Target, the chitin-binding domain of Chi A1-like proteins from Peptoniphilaceae: MNLIDQAKEFRDEIEATKRATGRLILKSDISQEELKDLMSVYPLFETGKDLKVGEIVRYNEVLYEVIQAHTTQADWTPDKTPALFKVYEVKQDSQGNEVVAEFKKPTGAHDTYKKGDKVQYKGGIYESLIDNNAYSPDEYAQGWKKLN

Starting design, a 94-residue minibinder: NEKEEIKEDIEIIIKGLSRMIEIIKNPDPKELSEAYKLFTGDVPDLSEEEYKKGLISILEILFKKVEKAEKKNPDSKLAVKVKKLKIKLKEVKV

Co-folded model of the target and the binder:
């Protein structure tokens, strides 16, 4: 095996490791402390990069998940393109307790709630009963299950 | 299904971490710096020892993630691989 093939195989293996780690992170309950450690693992947002769904980049000390495959552009920064990037939200605090984010009214198909998603709303915790849920518990009570 | 996908990802990570450990044990300066750059995105002027230390830190972070994921998705073959990887990781730590 020549040096070119060895170098490519090495890069491919490291990239596969990063993508697999990113997929695990998106499916797991990590703490804020774990998230802080992970900032050193993922690359900074760079323009001209081909990103795939599920990849993670850092931008301004925030981790973003790629939700739509694209080639990065300077005017499509993660903080300005919610159709392309989603802020990675910690699902557990430093003690392993589930972190439930405050309800945020969806602005489009990219940020609707999925069945099983939990939100805090007016002092209660609610679980979405439907996919593509664009409604608050007040707007569509039948689409939410109050948990406490 | 999702459980099978998680187990596949764990195995991919174990393989990658094993490769990084071998690089640290038998260092090639190009591979050390390349692995570091692929994770961090930065191209710092670091010594060989500094690259090794940074990679060991990355290994520890990723290993904790793999260990947690395997505990939540138990698989007897993966558990053996995780245990072996933990031993190898201890061998390269100072």
């Amino acid at each position: 095996m020549n040096l070119i093939d060895q170098a490519k195989e090495f890069r491919d293996e490291i990239e596969a490791t990063k993508r697999a780690t990113g997929r695990l992170i998106l499916k797991s309950d990590i703490s804020q402390e774990e998230l802080k450690d992970l900032m050193s693992v993922y690359p900074l947002f760079e323009t001209g990069k081909d990103l795939k769904v599920g990849e993670i980049v850092r931008y301004n000390e925030v981790l973003y998940e790629v939700i739509q495959a694209h080639t990065t552009q300077a005017d499509w920064t993660p903080d300005k393109t919610p159709a392309l990037f989603k802020v990675y939200e910690v699902k557990q605090d430093s003690q392993g307790n589930e972190v439930v984010a405050e309800f945020k009214k969806p602005t489009g198909a990219h940020d609707t709630y999925k069945k099983g998603d939990k939100v805090q709303y007016k002092g209660g915790i609610y679980e979405s009963l439907i996919d593509n849920n664009a409604y608050s518990p007040d707007e569509y009570a039948q689409g939410w299950k109050k948990l406490n | 299904n999702e459980k099978e996908e998680i187990k596949e990802d764990i195995e991919i990570i174990i393989k990658g971490l094993s490769r990084m450990i071998e690089i640290i044990k038998n260092p090639d300066p190009k591979e050390l710096s390349e692995a570091y750059k692929l994770f961090t995105g930065d191209v710092p002027d670091l010594s060989e020892e500094e690259y090794k230390k940074g990679l060991i830190s990355i290994l520890e972070i990723l290993f904790k993630k793999v260990e947690k994921a395997e505990k939540k998705n138990p698989d007897s073959k993966l558990a053996v691989k995780v245990k072996k990887l933990k031993i190898k990781l201890k061998e390269v730590k100072v």

The site was largely helical. It ran from target Phe10 and Ile14 past Ala20 and Thr21 to Leu24, bordered by charged Glu13 and Arg23, and extended to a neighbouring stretch around Asp37 and Leu38. Three binder helices faced it. All structures and outcomes were computed by a model, and nothing was measured. Each candidate was made from, and compared with, the best design so far, called the parent sequence.

## Candidate 1

R19F, in helix 1, ranked worse. Binder Arg19 had rested against target Phe10 and formed a salt bridge with target Glu13. Phenylalanine cannot pair with that charge, a plausible cause, although no reliable pose was obtained to check it.

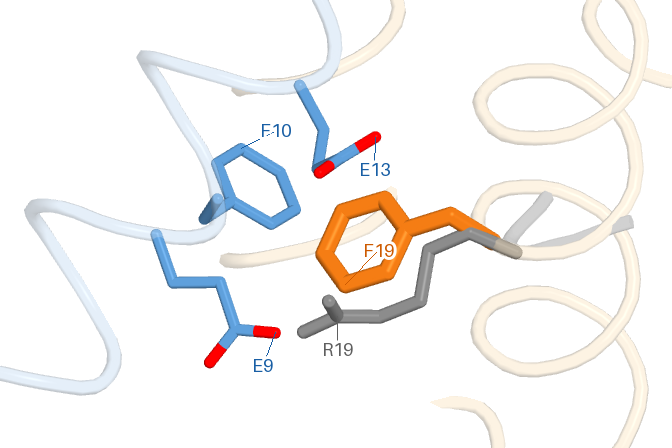
R19F near target Glu9, Phe10 and Glu13, with the old side chain gray, the new one orange and target residues blue. Each close-up shows one of several predicted models, with close polar atoms joined by dashes; the discussion ignores those that don't recur across predictions.

## Candidate 2

Combining I13L in helix 1 with E31L in helix 2 also ranked worse. Binder Ile13 had touched target Ala20, Thr21 and Leu24, and binder Glu31 had touched target Phe10. The candidate could not be placed with confidence, and neither substitution could be singled out.

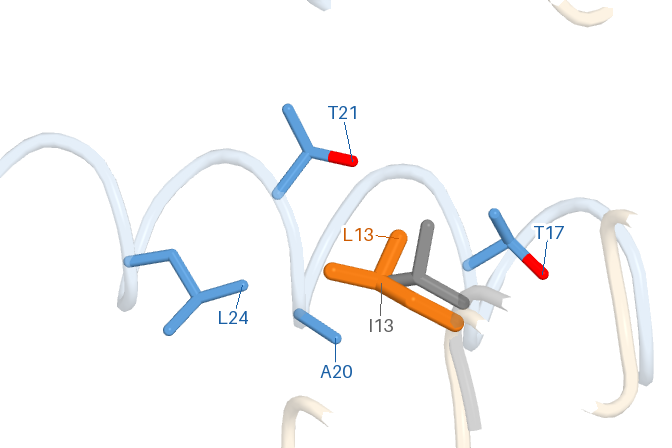
I13L beside target Thr17, Ala20, Thr21 and Leu24.

## Candidate 3

With I13F alone, the design ranked far worse. The space that isoleucine filled against target Ala20, Thr21 and Leu24 may not accommodate a rigid aromatic ring, but the pose was too uncertain to show this.

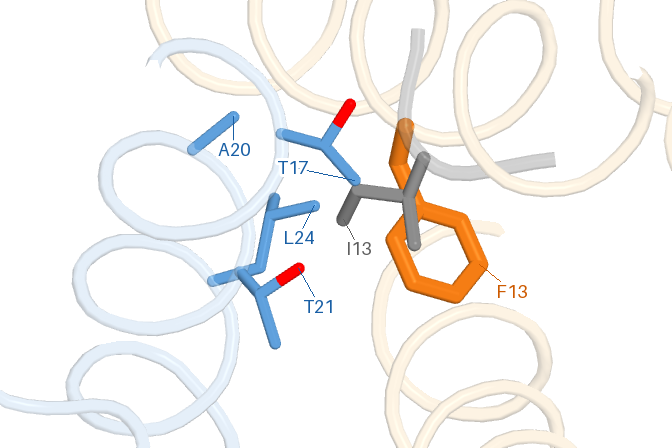
I13F beside target Thr17, Ala20, Thr21 and Leu24.

## Candidate 4

F39M in helix 2 and L62I in helix 3 together ranked better and entered the parent sequence. Binder Met39 kept the ring's contacts with target Ile14 and Lys18 but gave up Thr17 and Val41, while binder Ile62 stayed on target Thr21. Binder Arg19 gained a salt bridge to target Glu9, and binder Glu34 left target Arg11. Flexible methionine may have fitted more easily, though its effect was not isolated.

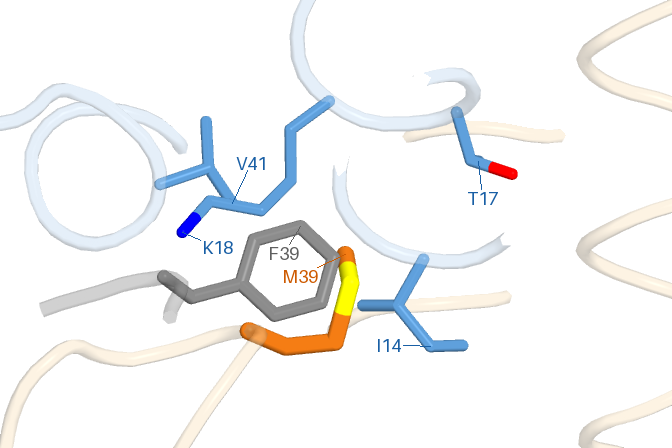
F39M among target Ile14, Thr17, Lys18 and Val41.

## Candidate 5

E34F in helix 2 with K65L in helix 3 ranked better, and both were carried forward. Binder Phe34 lay against target Phe10, as the glutamate had, and binder Ala35 joined it. Binder position 65 exchanged a salt bridge with target Glu34 for packing against target Leu24. Covering these hydrophobic residues with nonpolar side chains apparently outweighed losing both that bridge and the one from binder Arg19 to target Glu9.

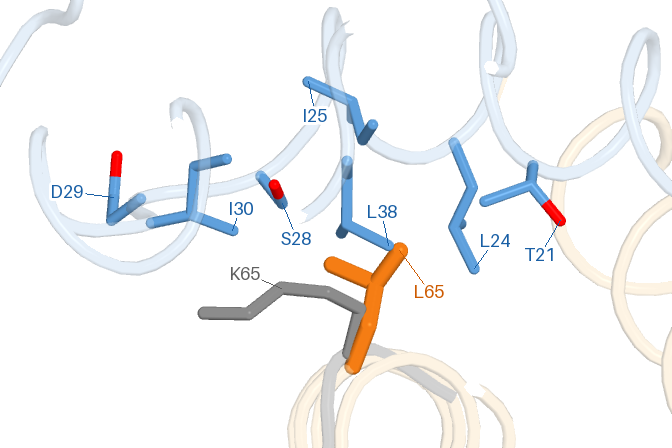
K65L with target Thr21, Leu24, Ile25, Ser28, Asp29, Ile30 and Leu38.

## Candidate 6

The helix 1 substitution G16H ranked far worse. Glycine had only grazed target Glu13 and Thr17, whereas histidine pressed on both and on Ile14. Binder Lys15 lost target Glu13, binder Met39 lost a backbone hydrogen bond to target Ser40, and binder Ile62 moved from target Thr21 to Val41. The added bulk probably disturbed a close approach between helices.

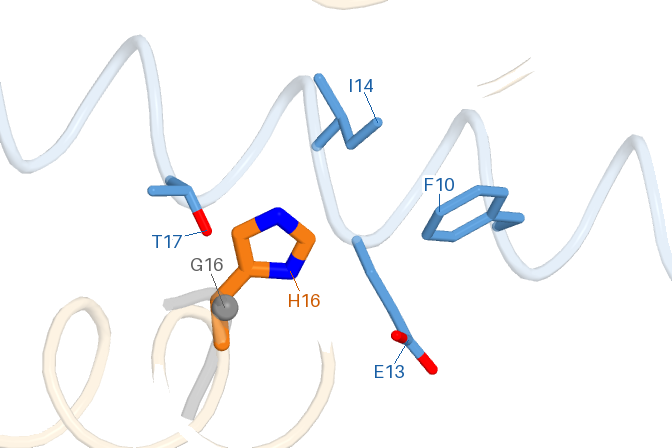
G16H facing target Phe10, Glu13, Ile14 and Thr17.

## Candidate 7

I13V, paired with A69K in helix 3, ranked far worse. The shorter valine retained target Ala20 and Thr21 but no longer reached Leu24. Lysine touched target Leu24 as alanine had, and binder Asp9 and Ile10 now did too. Either reduced packing at binder position 13 or added charge beside a hydrophobic residue could have been responsible.

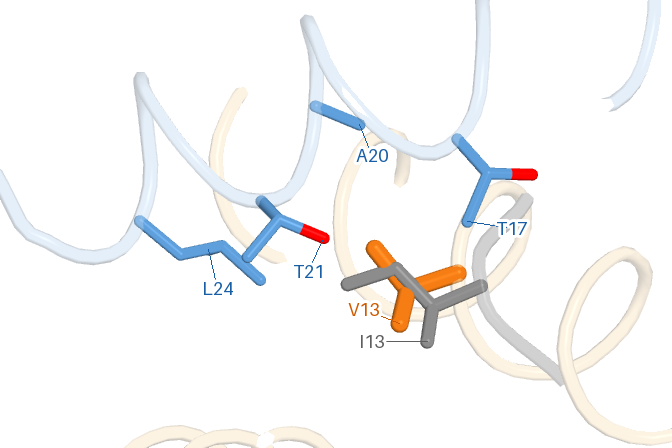
I13V beside target Thr17, Ala20, Thr21 and Leu24.

## Candidate 8

The candidate carrying D9G in helix 1 ranked worse. Binder Asp9 had contacted target Ala20 and formed a salt bridge with target Arg23; glycine merely brushed Ala20. Losing the charge pair likely mattered, as may glycine's tendency to loosen helices.

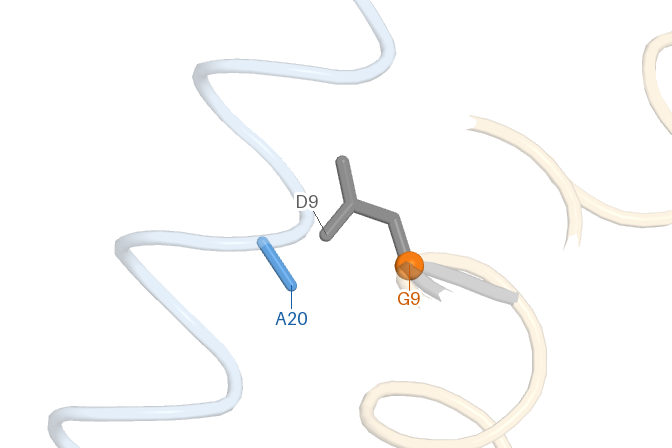
D9G near target Ala20, with the old binder laid onto the new pose.

## Candidate 9

L65F and A69V, both in helix 3, left the ranking about the same and were not kept. Binder Phe65 spread beyond target Leu24 to Thr21, Ile25, Ser28, Ile30 and Leu38. Binder position 69 stayed on target Leu24, while binder Ile62 lost target Thr21. Broader contact thus brought no clear gain in predicted binding.

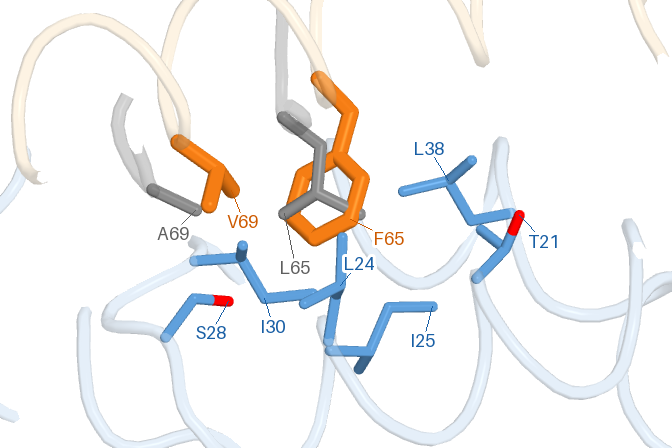
L65F and A69V with target Thr21, Leu24, Ile25, Ser28, Ile30 and Leu38.

## Candidate 10

L65A and K68E, in the same helix, ranked far worse. Alanine scarcely reached target Leu24, which leucine had covered. Binder Lys68 had only skimmed target Glu34, and its replacement put a negative charge close to target Asp29. Both lost packing and repulsion were plausible causes.

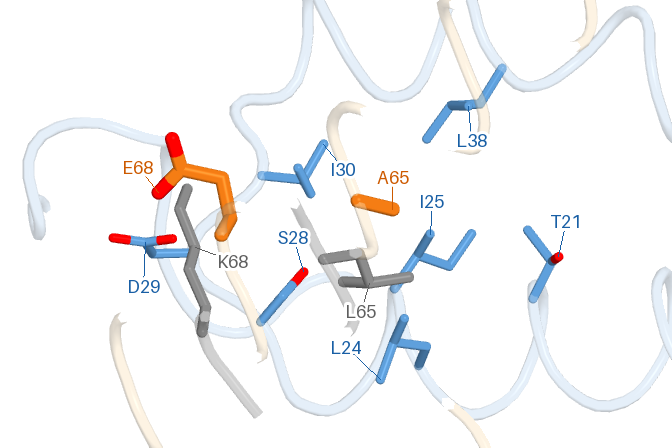
L65A and K68E with target Thr21, Leu24, Ile25, Ser28, Asp29, Ile30 and Leu38.

## Candidate 11

I13P with the loop substitution V43K ranked far worse. The binder shifted, leaving its Pro13 on target Ala16, Thr17 and Ala20, away from Thr21 and Leu24, and binder Glu5 and Ile6 lost target Lys27. Binder position 43 had no consistent contact before or after. Proline, which lacks the backbone hydrogen-bond donor a helix needs, was the likelier cause.

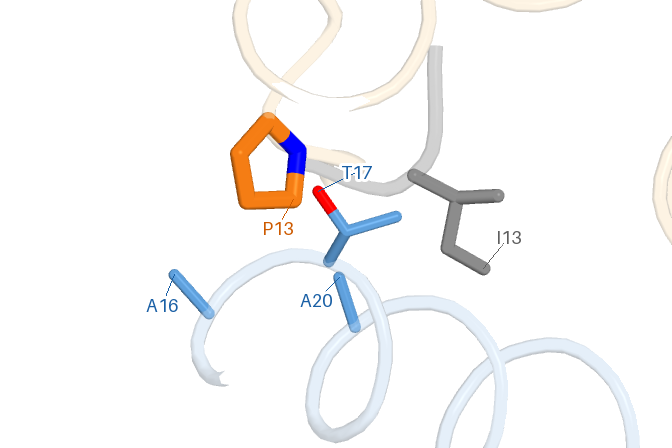
I13P near target Ala16, Thr17 and Ala20, with the old binder laid onto the new pose.

## Candidate 12

Together, E5W in helix 1 and I61M in helix 3 ranked worse. Tryptophan gave up the glutamate's salt bridge with target Lys27 and found no lasting partner. Methionine touched target Asp37 and Leu38, just as isoleucine had. The lost bridge was the visible difference, but this did not establish it as the cause.

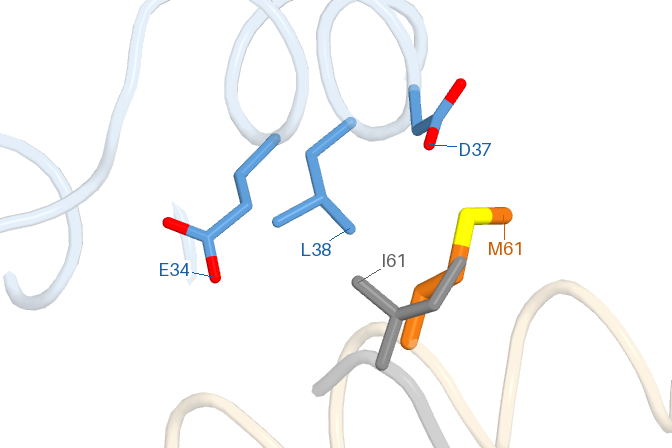
I61M beside target Glu34, Asp37 and Leu38.

## Candidate 13

E5T ranked about level with the parent sequence and was not adopted. Threonine hardly reached target Lys27, so the salt bridge there appeared dispensable. This suggested that candidate 12 had suffered from tryptophan itself or from I61M.

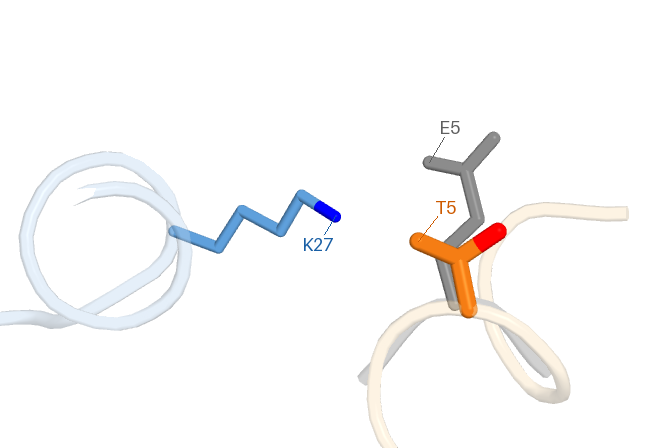
E5T near target Lys27.

## Candidate 14

I61N ranked better and became part of the parent sequence. Isoleucine had lain against target Asp37 and Leu38; asparagine stayed on Asp37 and hydrogen-bonded to its backbone. Binder Leu65 took over target Leu38, and binder Thr40 gained a backbone hydrogen bond to target Arg58. A short amide seemed to suit this partly polar spot better than a hydrocarbon.

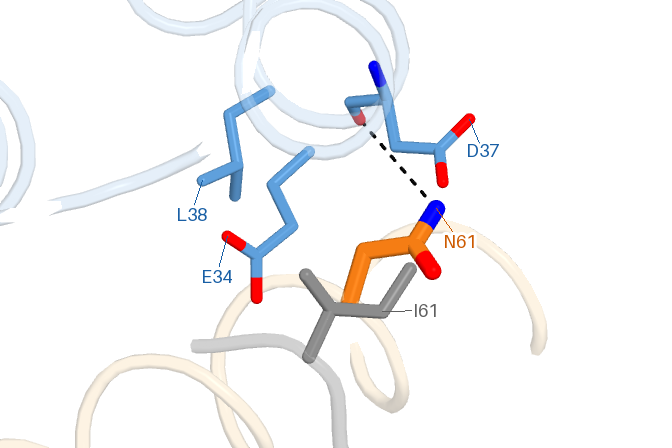
I61N beside target Glu34, Asp37 and Leu38.

## Candidate 15

With D9N and N61Q, the design ranked far worse. Binder Asn9 kept its packing but offered target Arg23 a hydrogen bond in place of a salt bridge. The longer binder Gln61 touched target Asp37 and Leu38 without the backbone hydrogen bond, and binder Met39 lost its bond to target Ser40. Charge at one position and reach at the other may both have mattered.

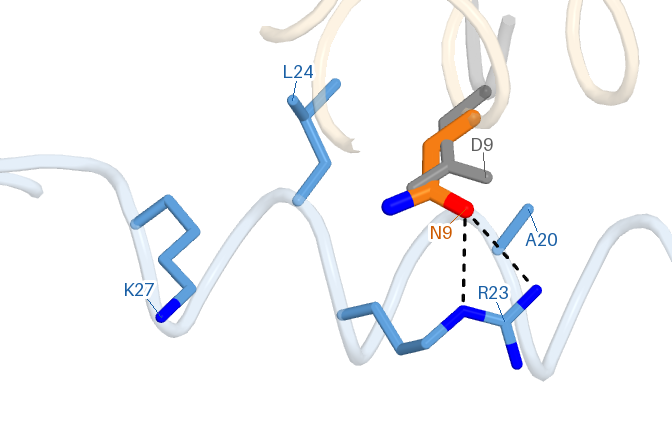
D9N with target Ala20, Arg23, Leu24 and Lys27.

## Candidate 16

R19K and I23L, in helix 1, made little difference to the ranking and were not retained. Binder Leu23 stayed on target Phe10. Binder Lys19 left that ring and touched target Glu13 without a salt bridge, but binder Lys15 supplied one, possibly compensating.

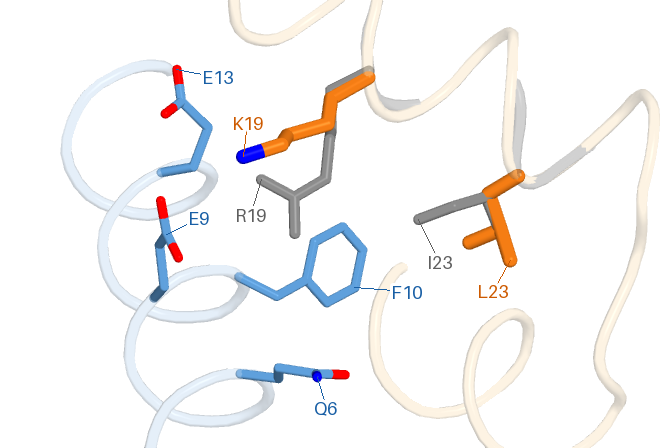
R19K and I23L near target Gln6, Glu9, Phe10 and Glu13.

## Candidate 17

K68E alone ranked about the same, and the parent sequence stood. In that parent, binder Lys68 formed a hydrogen bond to the backbone of target Asp29 and a salt bridge with target Glu34; glutamate held no steady contact. This tolerance pointed to L65A as the main liability in candidate 10, although the parent sequences differed.

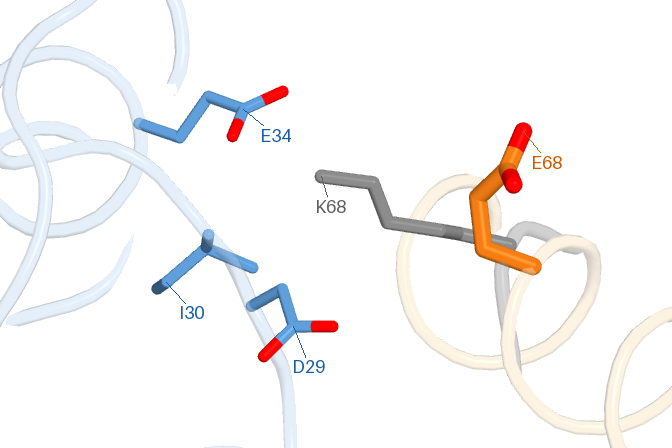
K68E near target Asp29, Ile30 and Glu34.

## Final design and target preferences

Candidate 14 was the best overall, carrying E34F, F39M, I61N, L62I and K65L. It ranked far better than the starting design, and its interface was predicted with confidence.

Final sequence: NEKEEIKEDIEIIIKGLSRMIEIIKNPDPKELSFAYKLMTGDVPDLSEEEYKKGLISILENIFKLVEKAEKKNPDSKLAVKVKKLKIKLKEVKV

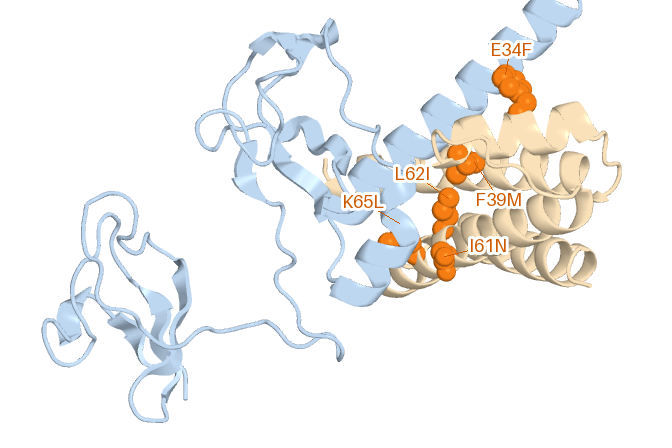
The final complex, with the target pale blue, the binder pale orange and side chains that differ from the start as orange spheres.

The predictions favored nonpolar cover along the target's hydrophobic stripe: binder Phe34 on target Phe10, binder Met39 on target Ile14, binder Ile13 and Ile62 around target Thr21, and binder Leu65 on target Leu24. The substitutions among these arrived in pairs, so individual credit remained uncertain. Among polar binder residues, the predictions favored Asp9 opposite target Arg23, a basic residue at position 19 near target Glu13, and a short hydrogen-bonding amide, Asn61, at the backbone of target Asp37.

They disfavored bulk in place of binder Gly16, removal of the charge at binder position 9 or 19 and, probably, a small residue at binder position 65, where phenylalanine was tolerated. Every candidate that replaced binder Ile13 ranked lower, though only phenylalanine was tested alone. The salt bridges from binder Glu5 and Lys68, by contrast, could each be lost with little change in predicted binding.